The target is an IraD/Gp25-like domain-containing protein from Geoalkalibacter: MALFDILTGSGYPQDDSSTRAALDSVQTHLQRLFNTRRGSLVHLPDYGLPDIGAVYENLPYSVDDLARQVRLLIERYEPRLSAVRVRRLGSVGDDRRIHLEVAASLVSVGDVRFRTVFESAGSAQVNARGVRSHHA

The starting design is an 83-residue minibinder: SLLDEAIEEARRRAERVVKKLKEEGEVPPEAEVELVEVVDQGDGVKYAVFRVPVNDKYYLYFLFWILDGRIVGPSAALREKPQ

Predicted structure:
Amino acid sequence: MALFDILTGSGYPQDDSSTRAALDSVQTHLQRLFNTRRGSLVHLPDYGLPDIGAVYENLPYSVDDLARQVRLLIERYEPRLSAVRVRRLGSVGDDRRIHLEVAASLVSVGDVRFRTVFESAGSAQVNARGVRSHHA
Amino acid sequence: SLLDEAIEEARRRAERVVKKLKEEGEVPPEAEVELVEVVDQGDGVKYAVFRVPVNDKYYLYFLFWILDGRIVGPSAALREKPQ
């Protein structure tokens, strides 16, 4: 835990615009993480998601596994988030998009939620949906 | 260049973390941060990966994303050294 605390303590903003900067920074990182193919980094070969095509071939049964993979990646590679839970939002509908909610605690900010929308072409969009501040 | 400046800023951030780790006894005092990988993902997105030895068995890796000179991160991971 000392390593984790040091990593998270040294880079955090100190005001309201800094709170938005931290939230935007995490959102941007998650956007990159979920749009990186596993194997793209030689030294971090498990960074990113596997090809989402297999998920789409096994819908709807594969969505829970995708949610688990997303949780594990956040836990491994985004140290500013803790208490990470990922759940499916509804069923895969007419648009063939997978909607997941990421709920977590963002250090020095509070409880946050992100909506992650996956498309069969392999892209993901990550949008913050709610913040409950510990300090505001 | 803008990229070189961002990489050096990312190095400084990693070095600040490592300095604190040295003070806590988690990293050997002689250990140095090493840039090991820069990967171009396209669309102005780059990854910069640094590492520092923490003992005989493990490296600590730092990952930064660089977006048009803006730095996101670090993400960090411990991994065993190659055999």

The site on the target includes helical residues such as Leu3, Ile6, Leu7, His29, Arg32 and Tyr77, along with a loop carrying Leu41, His43, Leu44, Asp46 and Tyr47. All structures and binding outcomes here are computed, not measured. Each step is compared with the parent sequence, meaning the best design so far.

Q: Consider R79L. The binder's Arg79, on strand 4, rests against target Leu44, forms a salt bridge with Asp46 and hydrogen-bonds to Tyr77. Does the substitution raise, lower or preserve predicted binding?

A: It preserves it. Leucine only grazes target His43 and Leu44, which suggests that the polar links add little net benefit. The parent sequence stays.

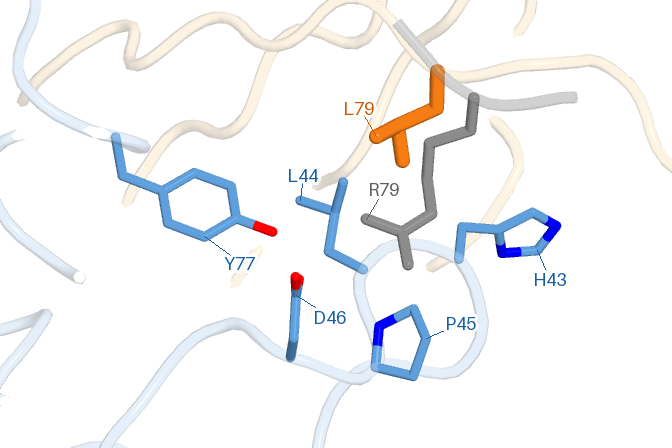
R79L near target Leu44, Asp46 and Tyr77, with the old side chain gray, the new one orange and target residues blue. Each close-up shows one of several predicted models, with close polar atoms joined by dashes; a bond that most other predictions lack is treated as absent in the text.

Q: The binder's Leu63, on strand 3, nestles against target Leu41, Leu44 and Tyr47. What does L63Q do to predicted affinity?

A: It lowers it sharply and is dropped. No reliable pose emerges, but a polar amide is probably a poor match for this greasy patch.

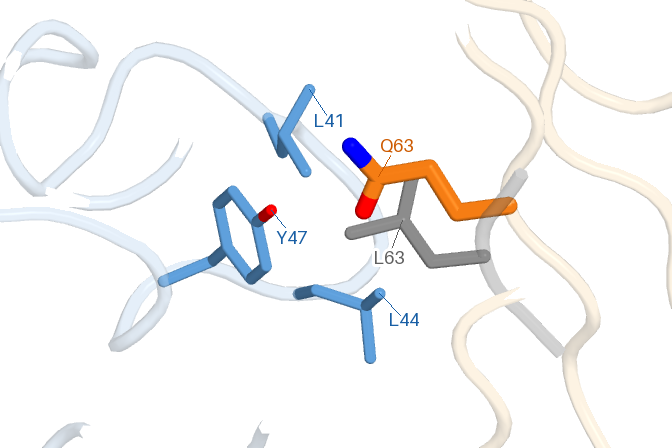
L63Q with target Leu41, Leu44 and Tyr47.

Q: The binder's Glu37, on strand 1, lies along target Leu41, Val42 and His43, hydrogen-bonding to the backbone of the latter two and to the histidine ring. Statement: E37W would impair predicted recognition. True?

A: Not true; it stays steady, and the parent sequence stands. Tryptophan leans on target His43. Binder helix 1 gains contacts with target Ile6, Gly11 and Pro13, perhaps offsetting the lost hydrogen bonds and other strand contacts.

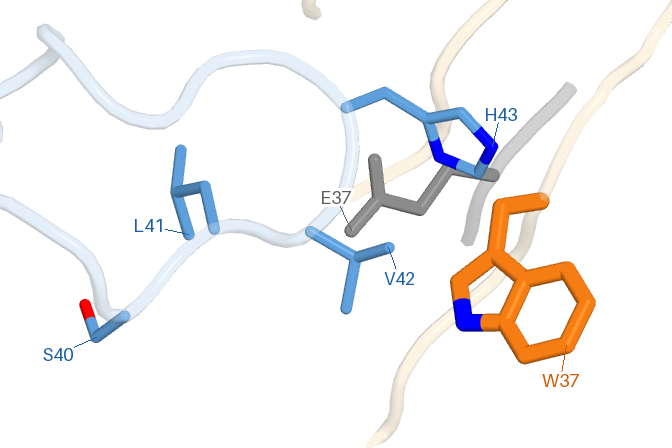
E37W with target Leu41, Val42 and His43.

Q: Consider K20V on binder helix 1, where lysine just brushes target Ser10. Does it raise, lower or preserve modelled binding?

A: It raises it, and K20V joins the parent sequence. Valine only skims target Ile6, while binder Leu78 gains contact with target Leu3. The benefit may be indirect, since valine's own contact explains little.

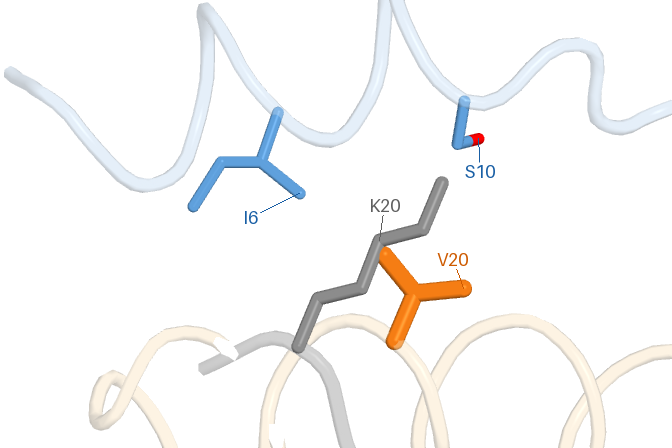
K20V with target Ile6 and Ser10.

Q: The binder's Gly73, on strand 4, scarcely reaches target Pro13. What does G73F do to predicted affinity?

A: It lowers it greatly, so glycine stays. The ring presses on target Thr28 and His29, the binder shifts, and its Glu26 leaves target Ile6. There seems to be too little room for this much bulk.

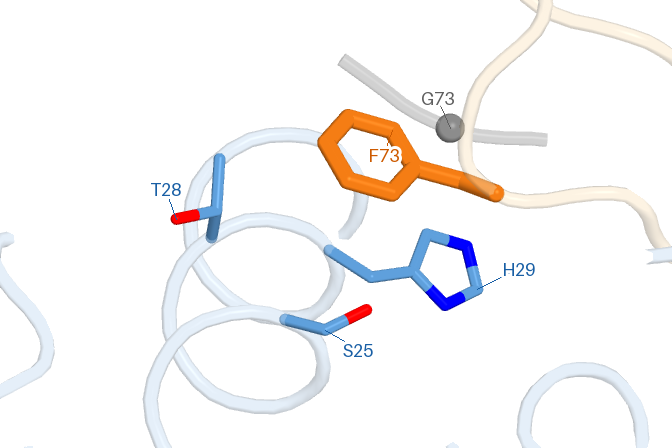
G73F with target Ser25, Thr28 and His29.

Q: The binder's Leu21, on helix 1, sits against target Leu3 and Ile6. Statement: L21W would impair predicted recognition. True?

A: True, and it is set aside. Tryptophan keeps both partners and adds target Leu7, so the contacts alone don't explain the loss. The larger ring may simply fit less comfortably.

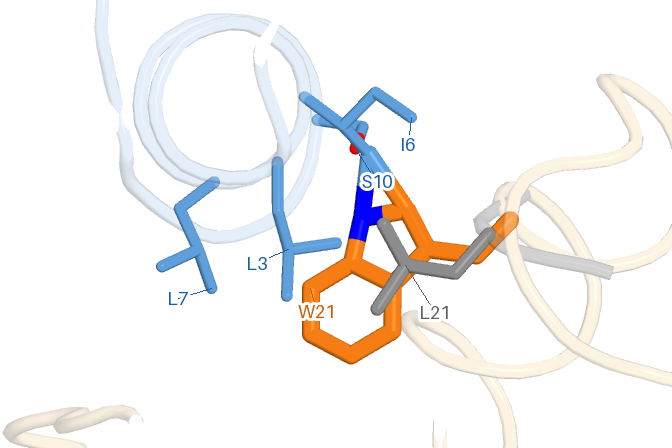
L21W with target Leu3, Ile6 and Leu7.

Q: Consider Y47L. The binder's own Tyr47, on strand 2, hydrogen-bonds to target Thr36 and touches Leu41. Does predicted binding rise, fall or hold?

A: It rises, and Y47L is carried forward. Leucine gives up the hydrogen bond but still meets target Leu41. The binder resettles, shedding some contacts while its Arg13 bonds to the backbone of target Leu7 and its Val17 reaches target Leu3 and Ile6. The smaller side chain may let helix 1 seat better.

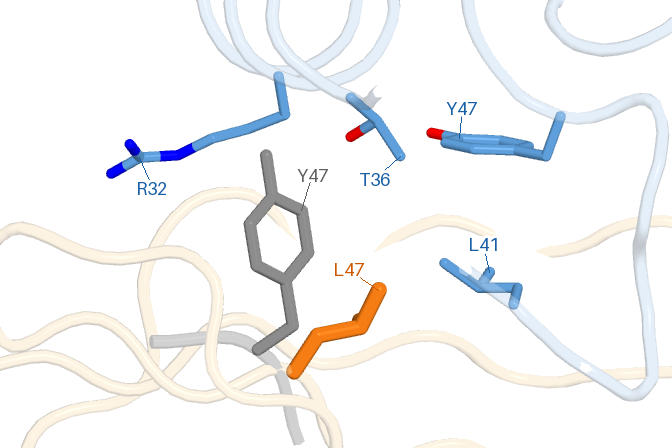
Y47L with target Arg32, Thr36, Leu41 and Tyr47.

Q: The binder's Phe62, on strand 3, contacts target Leu7. What does F62M do to computed affinity?

A: Nothing meaningful, so phenylalanine remains. Methionine finds no lasting partner, and the pose moves. Binder Arg13 and Val17 lose contacts while Leu21, Glu26 and Val72 gain them, apparently an even trade.

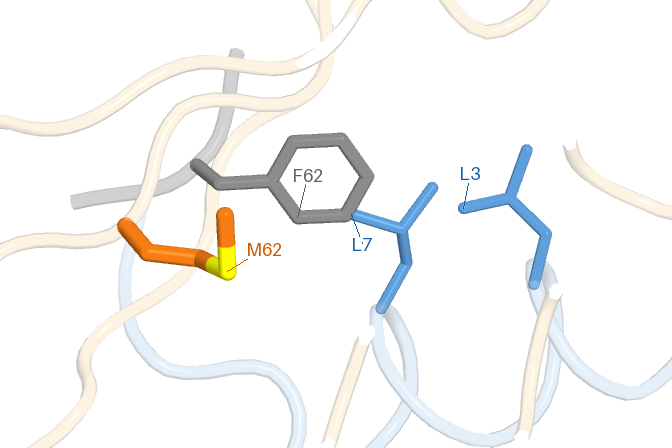
F62M with target Leu3 and Leu7.

Q: The binder's Gly73 now lightly brushes target Thr28. Statement: G73S would impair predicted recognition. True?

A: Not true; it holds steady, and the parent sequence is unchanged. Serine seems small enough to fit, though its hydrogen bond to target Arg32 brings no evident gain.

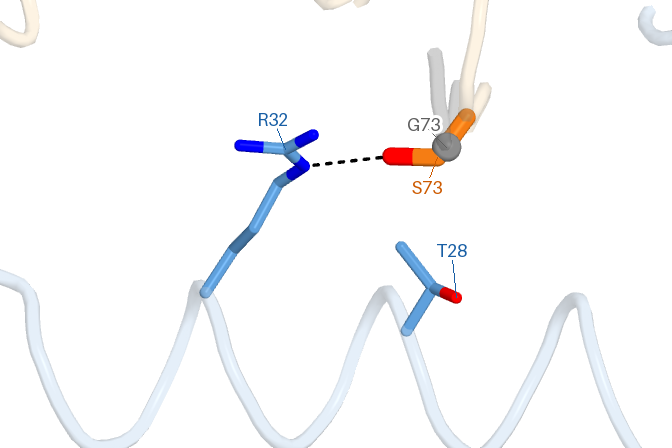
G73S with target Thr28 and Arg32.

Q: Consider Q41L on binder strand 1, where glutamine hydrogen-bonds to target Thr36. Does it raise, lower or preserve predicted binding?

A: It lowers it steeply and is discarded. Leucine hardly reaches Thr36, and its side chain cannot hydrogen-bond. With the binder's Tyr47 already gone, this may leave the target's hydroxyl short of a polar neighbor.

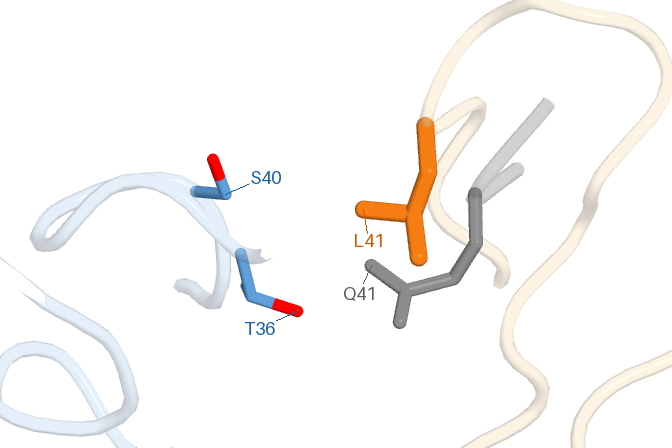
Q41L with target Thr36 and Ser40.

Q: The binder's Glu37 still touches target Leu41 and bonds to Val42 and His43. What does E37W do to predicted affinity with K20V and Y47L in place?

A: It lowers it severely, leaving no trustworthy pose, so glutamate stays. A substitution tolerated in one background can be costly in another. Perhaps this parent sequence depends more on Glu37 to hold the target loop.

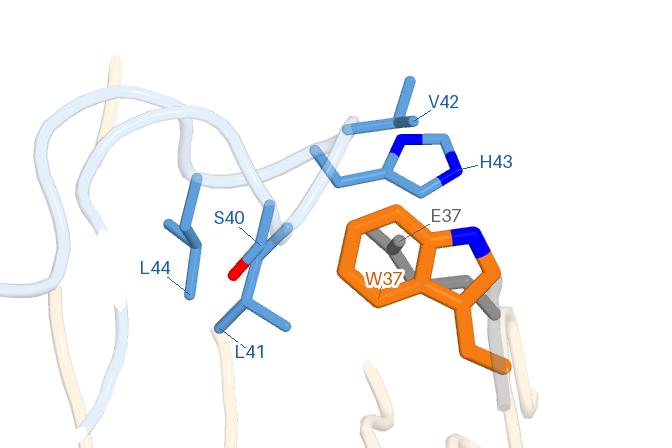
E37W with target Leu41, Val42, His43 and Leu44.

Q: The binder's Ser75, on strand 4, touches and hydrogen-bonds to target His29. Statement: S75P would impair modelled recognition. True?

A: Not true; it stays about level, and serine is retained. Proline takes over the contacts that binder Pro74 had with target Leu7 and Thr8, while Pro74 moves to target Thr28. The strand appears able to rearrange at little cost.

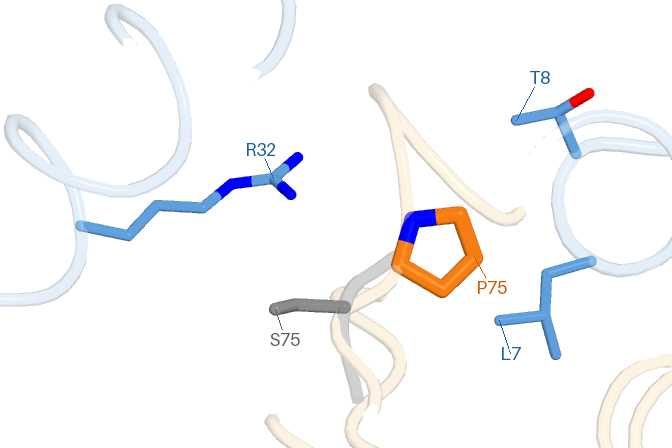
S75P with target Leu7, Thr8 and Arg32, the old binder overlaid on the new pose.

Q: Consider G73R, replacing the binder glycine that grazes target Thr28. Does predicted binding rise, fall or hold?

A: It falls a long way, and the substitution is dropped. Arginine hydrogen-bonds to target Ser25 but sits near the positive Arg80. The binder shifts, and its Arg13 and Val17 lose hold of target Leu7. Bulk and charge repulsion probably both contribute.

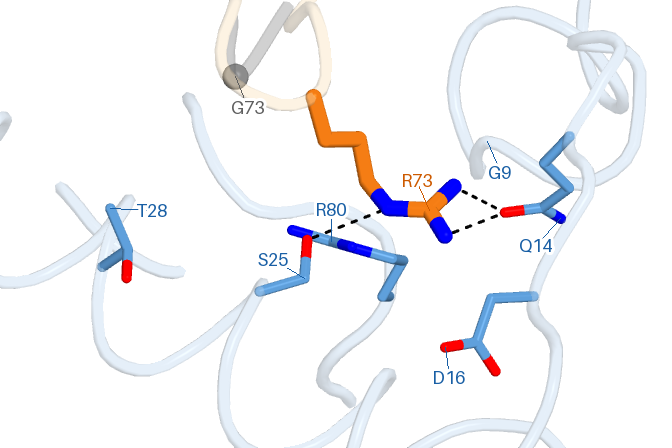
G73R with target Ser25, Thr28 and Arg80.

Q: The binder's Leu67, on strand 3, has no stable target contact, and its Gly73 only skims target Thr28. What do L67E and G73A together do to predicted affinity?

A: They raise it, and both enter the parent sequence. Glu67 forms a salt bridge with target Arg32, and Ala73 tucks against target Thr28 and His29. Among other changes, binder Trp65 gains a hydrogen bond to target Tyr47. Charge pairing and a snug methyl group may both help, but neither substitution can be credited alone. Binder Gln41 also loses its bond to target Thr36, so that bond may not fully explain the cost of Q41L.

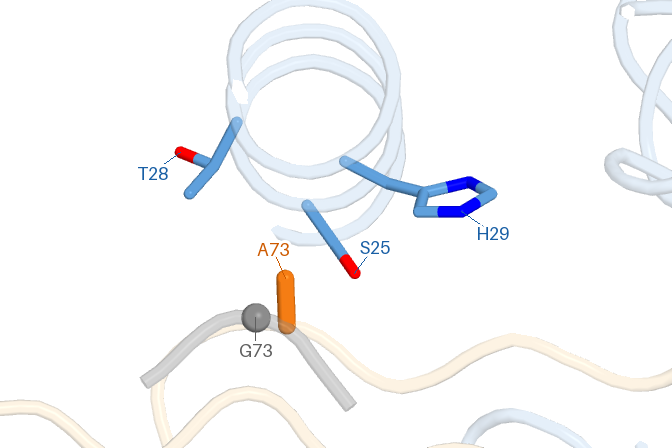
G73A with target Ser25, Thr28 and His29.

Q: The binder's Val39, on strand 1, rests on target Leu41. Statement: V39G would impair predicted recognition. True?

A: Not true; it stays steady, and valine is kept. Glycine loses the contact, but binder Val49 now meets target Leu41, plausibly filling in.

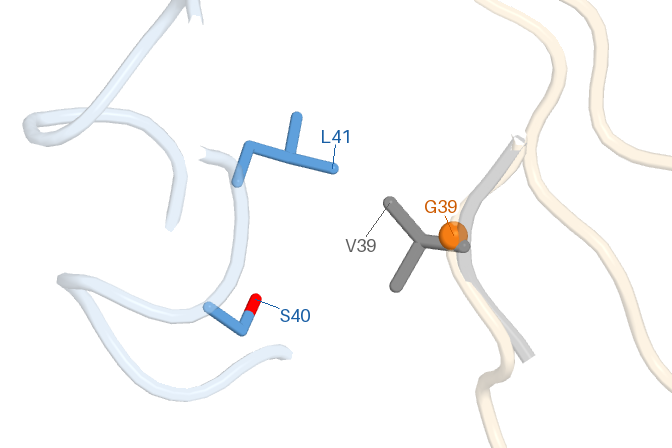
V39G with target Ser40 and Leu41.

Q: Consider R79K. The binder's Arg79 pairs with target Asp46, bonds to Tyr77 and lies against the like-charged Arg76. Does lysine raise, lower or preserve computed binding?

A: It preserves it, so the parent sequence stands. Lysine keeps both polar links and touches target Leu44 instead of Arg76. Taken with R79L, this suggests a tolerant position.

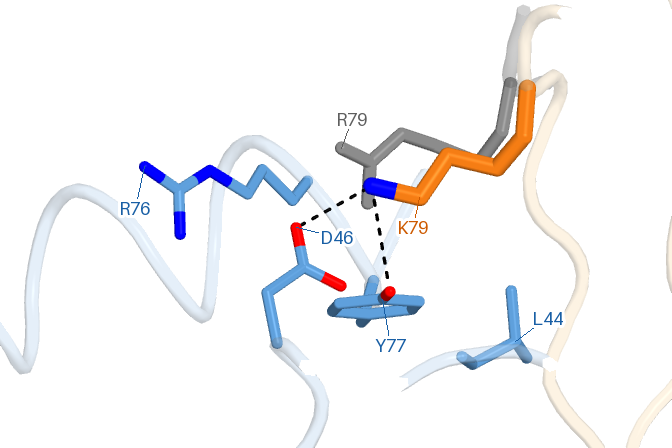
R79K with target Leu44, Asp46, Arg76 and Tyr77.

Q: The binder's Arg51, on strand 2, makes glancing contact with target His43. What does R51Q do to predicted affinity?

A: Nothing meaningful, and it is not adopted. Glutamine touches His43 just as lightly, so this position probably contributes little.

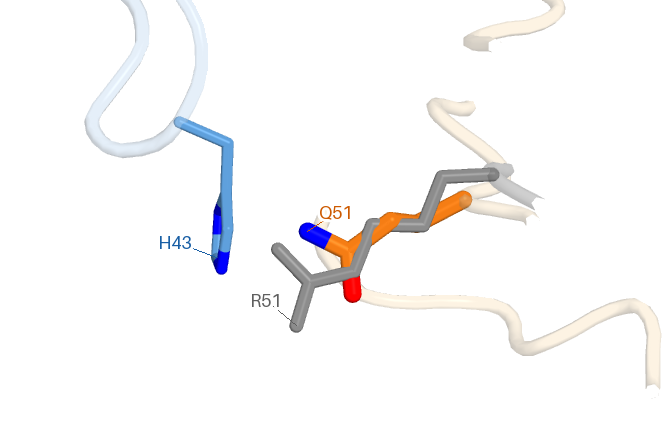
R51Q with target His43.

The best design overall carries K20V, Y47L, L67E and G73A, and it ranks far above the start in predicted binding: SLLDEAIEEARRRAERVVKVLKEEGEVPPEAEVELVEVVDQGDGVKLAVFRVPVNDKYYLYFLFWIEDGRIVAPSAALREKPQ

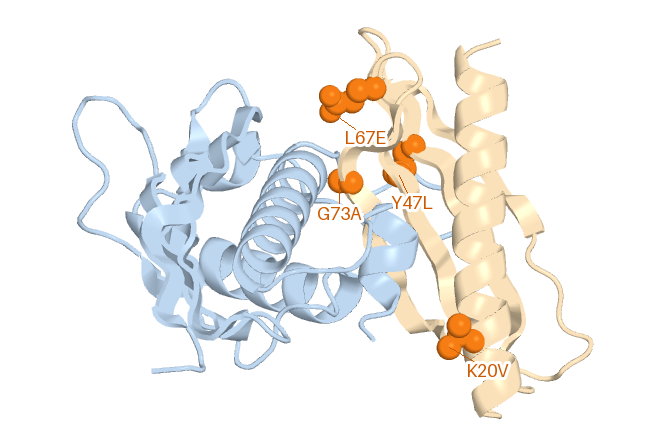
The final complex, with the target pale blue, the binder pale orange and the side chains that differ from the start as orange spheres.

So what does this target want? The predictions favor hydrophobic cover for two patches. In the confidently modelled final interface, binder Val17, Val20, Leu21, Phe62 and Phe64 cover the patch formed by target Leu3, Ile6 and Leu7. Binder Leu47, Tyr61, Leu63 and Trp65 meet the one formed by target Leu41, Leu44 and Tyr47. Moderately sized aliphatic side chains do well in the binder: valine beats lysine at 20, and leucine beats tryptophan at 21 and tyrosine at 47.

Around these patches, the predictions favor well-placed polar groups on the binder: Glu37 to bond with target Val42 and His43, glutamine at 41, and Glu67 opposite target Arg32, tested only together with Ala73. Binder positions 39, 51, 62, 75 and 79 tolerate the substitutions tried. The choices to avoid are a polar side chain such as glutamine at 63, leucine at 41, tryptophan at 37 once Val20 and Leu47 are present, and bulky residues at 73.